An arginine projects from a helix of the ethanolamine utilization protein EutQ from Pseudomonadota, offering an antibody Fv a positive charge, a long flank and a backbone open to hydrogen bonds. Everything said here about binding, structures and outcomes alike, is computed rather than measured.

The target: MSVVVHFKSSDRVFEPYGESSDKASISRLVGPGLSKSMGAGVARFDGCSIAWTVLYDELIVTLEGTFRLRVGDAVHECAPGDVLWIPAHTPLHYEGDGATVFYALSPVDWRQRAERADNG

The starting antibody: VH: QVQLVQSGAEVKKPGSSVKVSCKASGGTFSNLNIHWVRQAPGQGLEWMGIIDIRVGRPYYNQRFKGRVTITADESTSTAYMELSSLRSEDTAVYYCARLYDNGRIRDKGDVWGQGTLVTVSS VL: DIVMTQTPLSLSVTPGQPASISCRSSQSLFDFMAFNSLHWYLQKPGQSPQLLIYEISKRASGVPDRFSGSGSGTDFTLKISRVEAEDVGVYYCMQDLLVPYTFGQGTKLEIK

Folding the sequences together gives this model.
């Protein structure tokens, strides 16, 4: 049913985010079509500050450049090799200077769960 | 490549239930999201729910609260939608569809079933 | 629920002329992690719906370049630069940002 998939870096294709196409981009690798539980990919941030409230638990590993995670007044500046764990429902800004990061998140169906009109 | 074929038209009495099947072929069933969308005669499209086959968890439009059950059987590559406590206003064409989802690396388009007319009349 | 409101609901166009359909969401559909969750569908007479434009502005496979989409935040537009007879049908915008996913009311396009 499930098989090992090898994502070579030489095959990676990045897609820009919305209106900030030259400042942030993402290459999605693992999603609901592949995994029951986790999503994962590679993202780039360069000269941007992208506000978001994560709706999933997230791990971010910095691969290149300088990644910054802004959480309120705190700024977590990350060098290559640094790892951040970000719990669900954290309001934040993704920032970077030539940053490339690997991210993993759970649950993979967070978009279907995000409305949570079920009232928890 | 992926094809979705639905079960045939049904005529039902108010208060009964209907279960529409949606058989997938031409792809890997566990990679699919299957949505259910209905269209009453002369009306627009109404989203009913989704099941992501690999995740195995359905999500529903709350306006159908308690009346819709969406399931899948991986052994037969078939998704099902069951609507209970039928009313005359449930008369509609019911579609299953694999809709575009950018979380699925290989899926860049959509595929719709042919639709199943369910007529609810006394 | 996110309400999607289309205008106009009906449109009659002389062949070769442009057409424009507006879609407004009751809340912003732009989240950087949410993948530009606004799409356009066409339902030709007697057919199932088919994807026309995804992620606001990307054309689905086989869709002619006379179709274009644009928009941001809560305001989105589908344009047809030169309407042809094969373009008749009902156009729906749709959001998949949050469950329940919702469609606009539809815009029926007819040839004058």
């Amino acid at each position: 049913m499930s098989v090992v998939v090898h994502f070579k870096s030489s095959d990676r294709v990045f897609e820009p985010y919305g209106e900030s196409s030259d400042k942030a981009s993402i290459s999605r690798l693992v999603g609901p079509g592949l995994s029951k539980s986790m999503g994962a990919g590679v993202a780039r941030f360069d000269g941007c500050s992208i506000a978001w409230t994560v709706l999933y638990d997230e791990l971010i590993v910095t691969l290149e450049g300088t990644f910054r995670l802004r959480v309120g007044d705190a700024v977590h500046e990350c060098a290559p090799g640094d790892v951040l764990w970000i719990p669900a429902h954290t309001p934040l800004h993704y920032e970077g200077d030539g940053a490339t990061v690997f991210y993993a998140l759970s649950p993979v169906d967070w978009r279907q769960r995000a409305e949570r009109a079920d009232n928890g | 490549q992926v094809q979705l074929v639905q079960s045939g038209a049904e005529v039902k009495k108010p208060g009964s239930s209907v279960k529409v099947s949606c058989k997938a072929s031409g792809g890997t069933f566990s990679n699919l999201n299957i949505h259910w969308v209905r269209q009453a005669p002369g009306q627009g499209l109404e989203w009913m729910g989704i099941i992501d086959i690999r995740v195995g968890r359905p999500y529903y439009n709350q306006r159908f609260k308690g009346r819709v059950t969406i399931t899948a059987d991986e052994s037969t590559s078939t998704a099902y939608m069951e609507l209970s406590s039928l009313r005359s206003e449930d008369t509609a064409v019911y579609y299953c569809a694999r809709l575009y989802d950018n979380g699925r690396i290989r899926d860049k388009g959509d595929v719709w079933g042919q639709g199943t007319l369910v007529t609810v009349s006394s | 629920d996110i309400v999607m409101t289309q205008t106009p609901l009906s449109l009659s166009v002389t062949p070769g002329q442009p057409a424009s359909i507006s879609c407004r969401s009751s809340q912003s559909l732009f989240d950087f992690m949410a993948f530009n969750s606004l799409h356009w569908y066409l339902q030709k007479p007697g057919q199932s719906p088919q994807l026309l434009i995804y992620e606001i502005s990307k054309r689905a496979s086989g869709v002619p370049d006379r179709f274009s989409g644009s928009g941001s935040g809560t305001d989105f537009t589908l344009k047809i630069s030169r309407v042809e007879a094969e373009d008749v049908g009902v156009y729906y915008c749709m959001q998949d940002l949050l469950v329940p996913y919702t469609f606009g009311q539809g815009t029926k396009l007819e040839i004058k």

Numbering runs sequentially along each chain. H: and L: mark the antibody's heavy and light chains, and unprefixed residues, such as that arginine, Arg111, belong to EutQ.

What does L:L98M do in CDR-L3? It scores below the starting design and is dropped. The leucine only grazes Arg111, and with methionine the complex cannot be modelled reliably. So faint a contact does not explain the result.

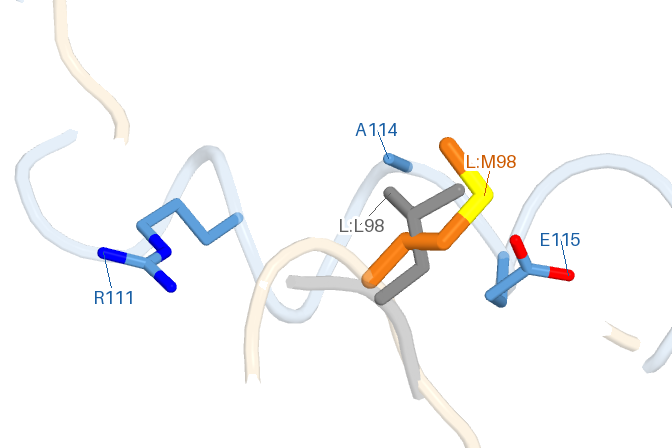
L:L98M is shown with Arg111, Ala114 and Glu115, the old side chain in gray, the new in orange and the target's residues in blue. These views use one predicted model apiece and draw its polar contacts as dashes; the text goes by what most predictions agree on, which may be fewer bonds.

How do H:G103Y, L:F35G and L:V99A fare together? They score above the start and give the best design so far. In CDR-H3, the tyrosine lies against Arg28, Gly31 and Pro32, covering surface that glycine can hardly reach. L:Gly35 gives up most of the phenylalanine's contact with Arg28, while L:Ala99 stays against Gln112 and adds a hydrogen bond between its backbone and that of Arg111. Both the added ring and the backbone pairing may help, but this round cannot separate them.

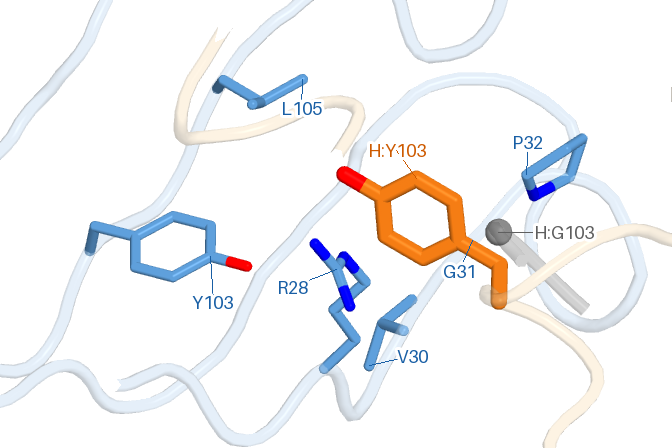
H:G103Y is shown with Arg28, Val30, Gly31 and Pro32.

What happens with L:F32D in CDR-L1? It is predicted to weaken binding greatly, so the phenylalanine stays. Its ring sits in a largely nonpolar pocket that includes Tyr17, Ile26, Ala43, Phe45 and Ile50, whereas the aspartate variant has no dependable placement. Burying a carboxylate there would probably cost its hydration while leaving the pocket underfilled.

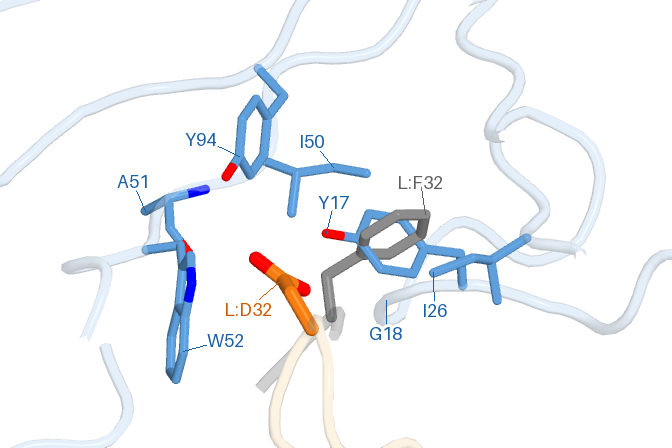
L:F32D is shown with Tyr17, Ile26, Ile50 and Trp52.

And L:A99W? This replacement is computed to be unfavorable, and alanine is kept. Tryptophan spreads over Arg111, Gln112 and Glu115 but loses alanine's backbone pairing with Arg111. Although the backbone of L:Leu97 now bonds to that arginine, heavy-chain contacts with Ser2, Pro32 and Leu34 are lost, suggesting that the bulky ring shifts the fit.

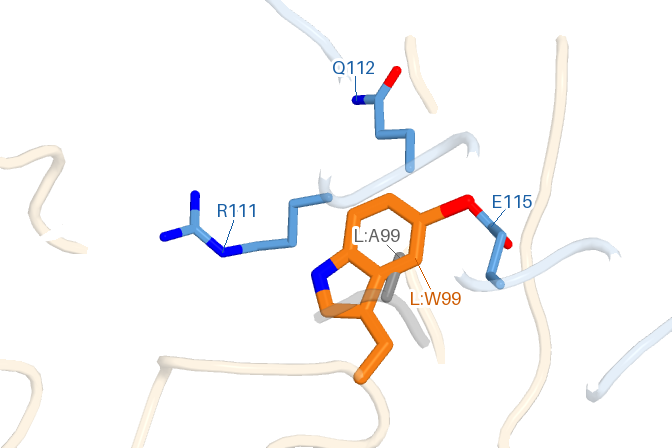
L:A99W appears beside Arg111, Gln112 and Glu115.

What comes of pairing L:F32V with L:D96G? The pair is inferior by the score and is set aside. Valine rests on Trp52 instead of filling the phenylalanine's pocket, while glycine preserves the backbone hydrogen bond to Arg111. The vacated pocket is the likelier cause, though removing the aspartate may contribute.

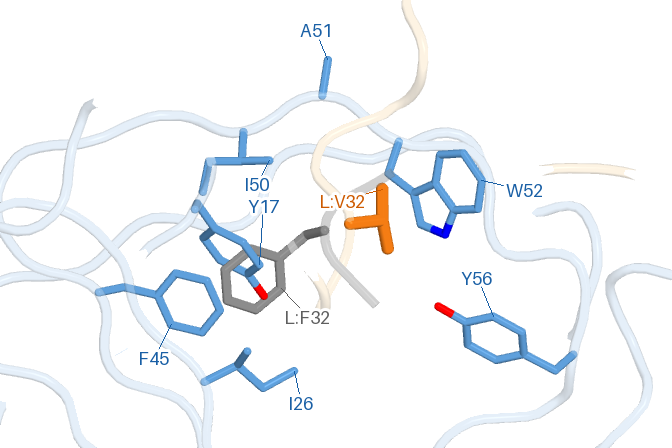
L:F32V is shown with Tyr17, Ile26, Phe45, Ile50 and Trp52.

Where do H:N31L, H:R57Y and L:D96Y lead? The variant is expected to be a much weaker binder and is discarded. Beforehand, H:Asn31 brushes Gly33, H:Arg57 lies near the similarly charged Arg113, and the backbone of L:Asp96 bonds to Arg111. Afterwards no trustworthy arrangement emerges, so the contacts cannot tell us which replacement is responsible.

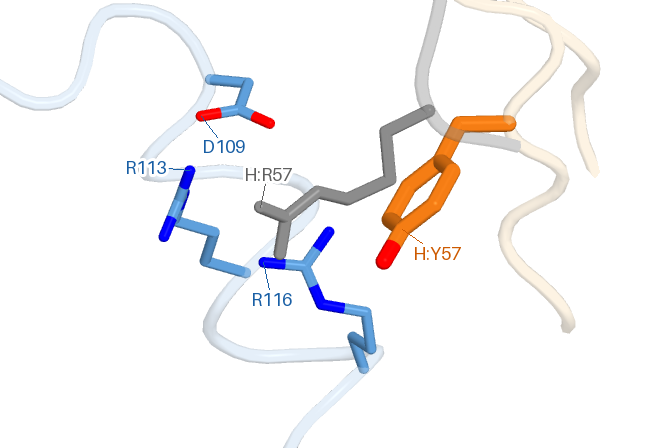
H:R57Y appears with Asp109, Arg113 and Arg116.

What about H:N102E, L:S37E and L:D96Q? They score about level with the best design so far and are not adopted. H:Glu102 keeps the asparagine's contact with Arg28, L:Glu37 presses against Arg111 where serine scarcely reaches, and both form salt bridges to Arg111. L:Gln96 retains the backbone hydrogen bond. The new ion pairs may only repay the cost of taking charges out of water.

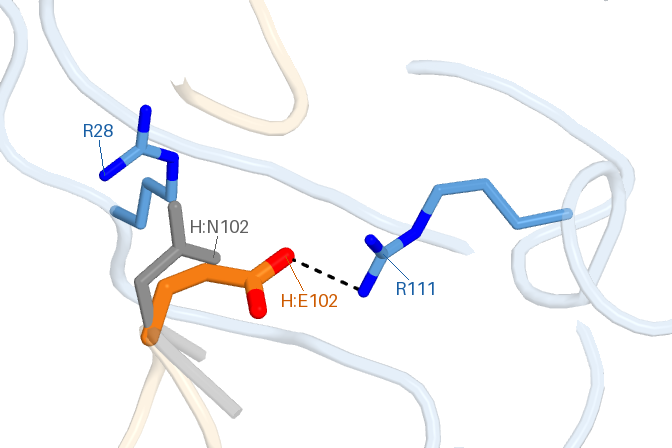
H:N102E is shown with Arg28 and Arg111.

How does the design respond to H:N102P with L:M33H? The pair is predicted to strengthen binding and is carried forward. Histidine keeps methionine's backbone bond to Arg28 and its contacts with the target's Tyr56 and Tyr103, then adds Leu105 and a hydrogen bond to Glu58. A polar ring plausibly suits an aromatic cavity containing an acid. Nearby, L:Asp31 gains a hydrogen bond to Tyr56. Proline, like asparagine, rests on Arg28 and may stiffen CDR-H3, so neither replacement earns sole credit.

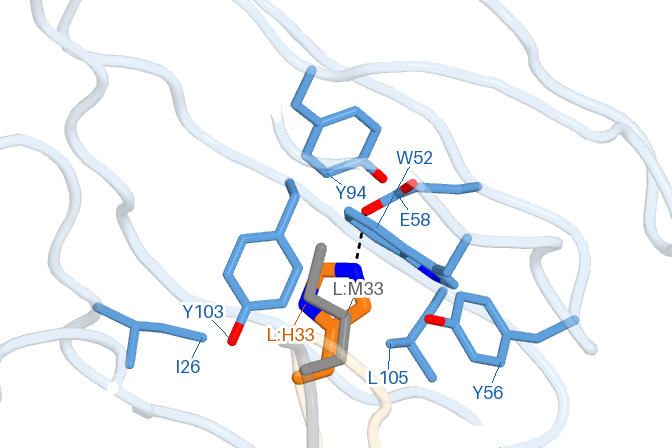
L:M33H is shown among the target's Tyr56, Glu58, Tyr103 and Leu105.

What follows from H:Y59H, L:D31V and L:P100K? They score below the best design so far, which stands. Histidine keeps tyrosine's hydrogen bond to Asp109 but no longer packs against it. Valine touches Trp52 yet cannot reproduce the aspartate's hydrogen bonds to Trp52 and Tyr56, and lysine meets Glu115 as proline does. The lost polar bonds are a reasonable suspect, though not an isolated one.

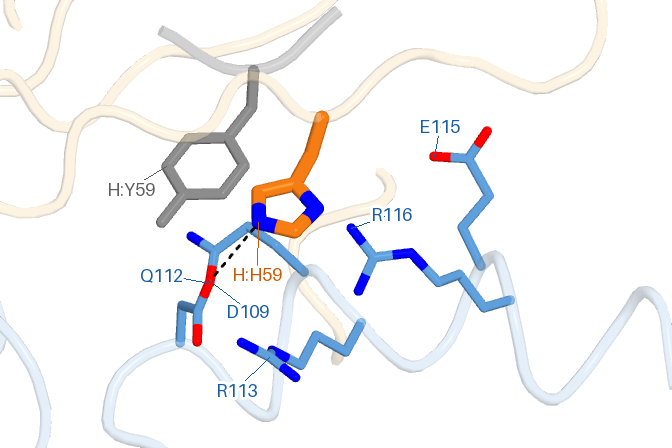
H:Y59H appears with Asp109, Gln112 and Arg113.

And H:Y59E on its own? It is computed to be strongly unfavorable, and tyrosine remains. Glutamate still reaches Gln112, but it puts a negative charge beside Asp109, where tyrosine supplies packing and a hydrogen bond. Repulsion on top of those losses probably explains the size of the drop.

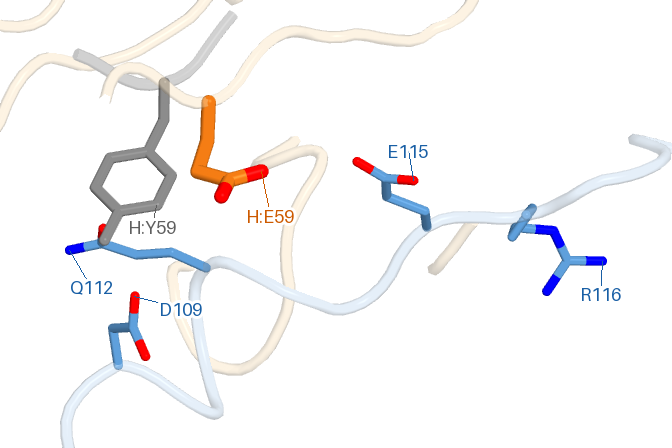
H:Y59E is shown with Asp109, Gln112, Glu115 and Arg116.

What do L:A99K and L:P100K bring to CDR-L3? The variant is far inferior by the score and goes no further. Alanine pairs its backbone with Arg111 and proline leans on Glu115, but with the lysines the binding mode becomes uncertain. Long, positive side chains may crowd this arginine-bearing helix, and losing proline may loosen the loop.

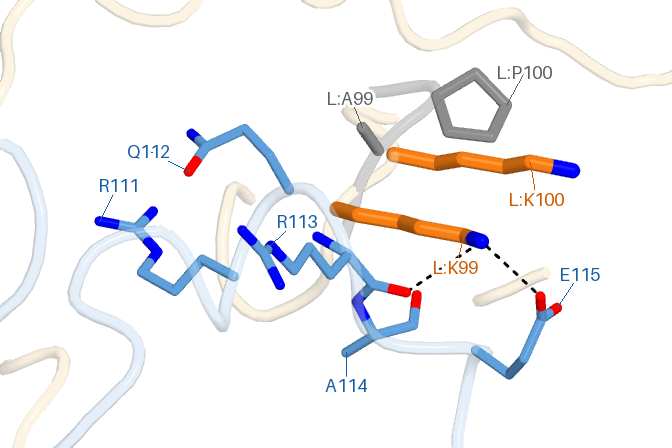
L:A99K and L:P100K are shown with the stretch from Arg111 to Glu115.

How does H:D52I play out in CDR-H2? It is superior by the score and joins the best design so far. Aspartate merely skims Pro32 and Gly33, whereas isoleucine fits against Pro32 and Gln112. Elsewhere, the backbone of H:Pro102 gains a hydrogen bond to Arg28, and H:Lys108 forms a salt bridge with Glu15. A hydrocarbon side chain presumably matches the ring of Pro32 better than a carboxylate does.

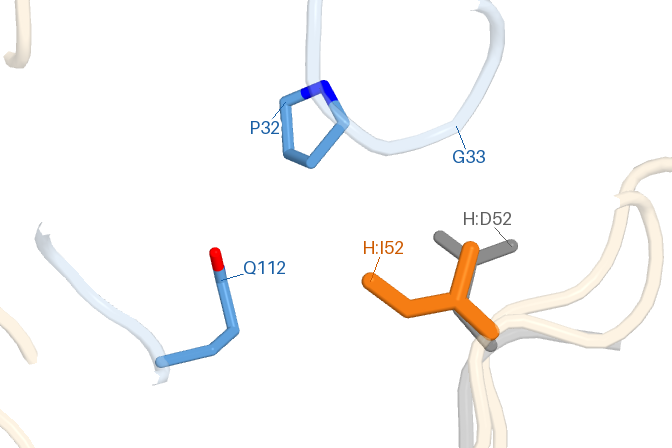
H:D52I appears beside Pro32, Gly33 and Gln112.

What is the effect of L:D31P, L:F32G and L:Y101F? Together they are predicted to weaken binding, and none is kept. Proline touches Trp52 without the aspartate's hydrogen bonds, and glycine leaves the aromatic pocket nearly empty. Phenylalanine lacks the hydroxyl that links L:Tyr101 to Gln112 and the Arg111 backbone. Any of these losses could matter.

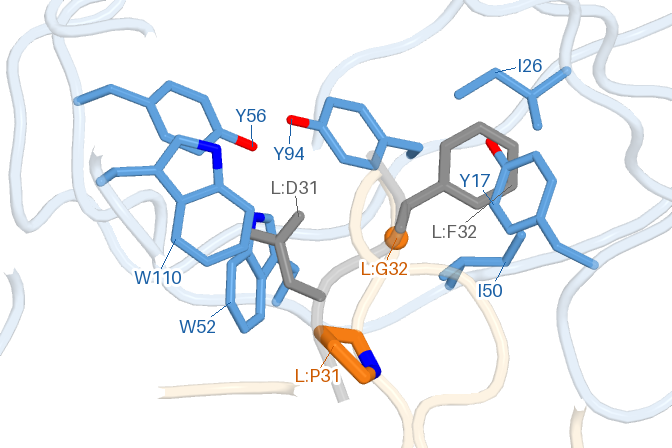
L:F32G and L:D31P are shown with Tyr17, Ile50, Trp52 and Tyr56.

Where do H:I52Y, H:Y103G and L:L98M land? They score below the best design so far and are left out. H:Tyr52 keeps contact with Pro32 and hydrogen bonds to Gln112, but H:Gly103 surrenders the ring's packing on Arg28 and Val30 through Pro32. Methionine holds on to Trp110 while losing leucine's contact with Leu55. The lost packing may outweigh the new bond.

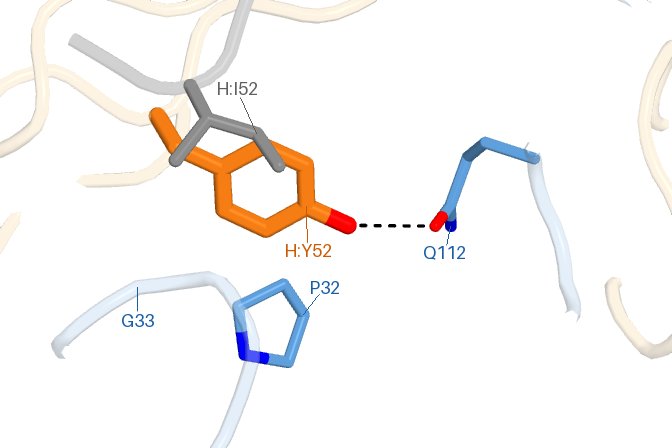
H:I52Y is shown with Pro32, Gly33 and Gln112.

The best design overall carries H:D52I, H:N102P, H:G103Y, L:M33H, L:F35G and L:V99A, and it is expected to be a far stronger binder than the start.

Its sequence: VH: QVQLVQSGAEVKKPGSSVKVSCKASGGTFSNLNIHWVRQAPGQGLEWMGIIIIRVGRPYYNQRFKGRVTITADESTSTAYMELSSLRSEDTAVYYCARLYDPYRIRDKGDVWGQGTLVTVSS VL: DIVMTQTPLSLSVTPGQPASISCRSSQSLFDFHAGNSLHWYLQKPGQSPQLLIYEISKRASGVPDRFSGSGSGTDFTLKISRVEAEDVGVYYCMQDLLAPYTFGQGTKLEIK

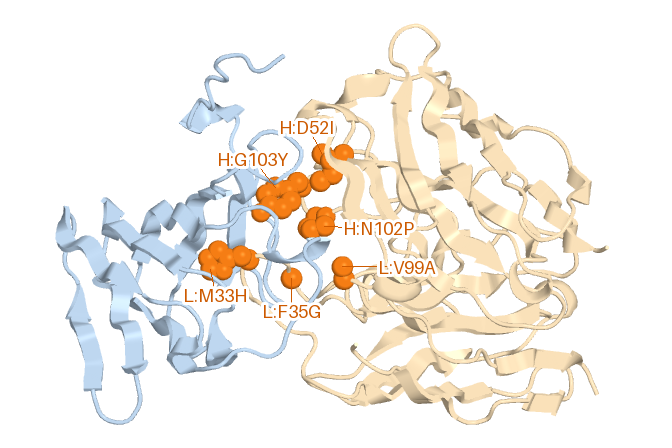
The whole final complex is shown with the target in pale blue, the antibody in pale orange and the side chains that differ from the start as orange spheres.

What, then, does EutQ want from a binder? In CDR-L1, the predictions favor an aromatic L:Phe32 in the pocket around Phe45 and Ile50, flanked by hydrogen-bonding partners: L:Asp31 for Trp52 and Tyr56, and L:His33 for Glu58. Along the Arg111 helix they favor a small L:Ala99, with the charge of L:Asp96, the hydroxyl of L:Tyr101 and the nonpolar L:Leu98 in support. On the heavy chain, the preferred design covers Pro32 with the hydrophobic H:Ile52 and aromatic H:Tyr103, rests H:Pro102 on Arg28 and meets Asp109 with H:Tyr59 and H:Arg57. Several of these preferences rest only on combined replacements. The predictions argue most clearly against an acid in the phenylalanine's pocket or beside Asp109, and against bulk where CDR-L3 pairs with the backbone of Arg111.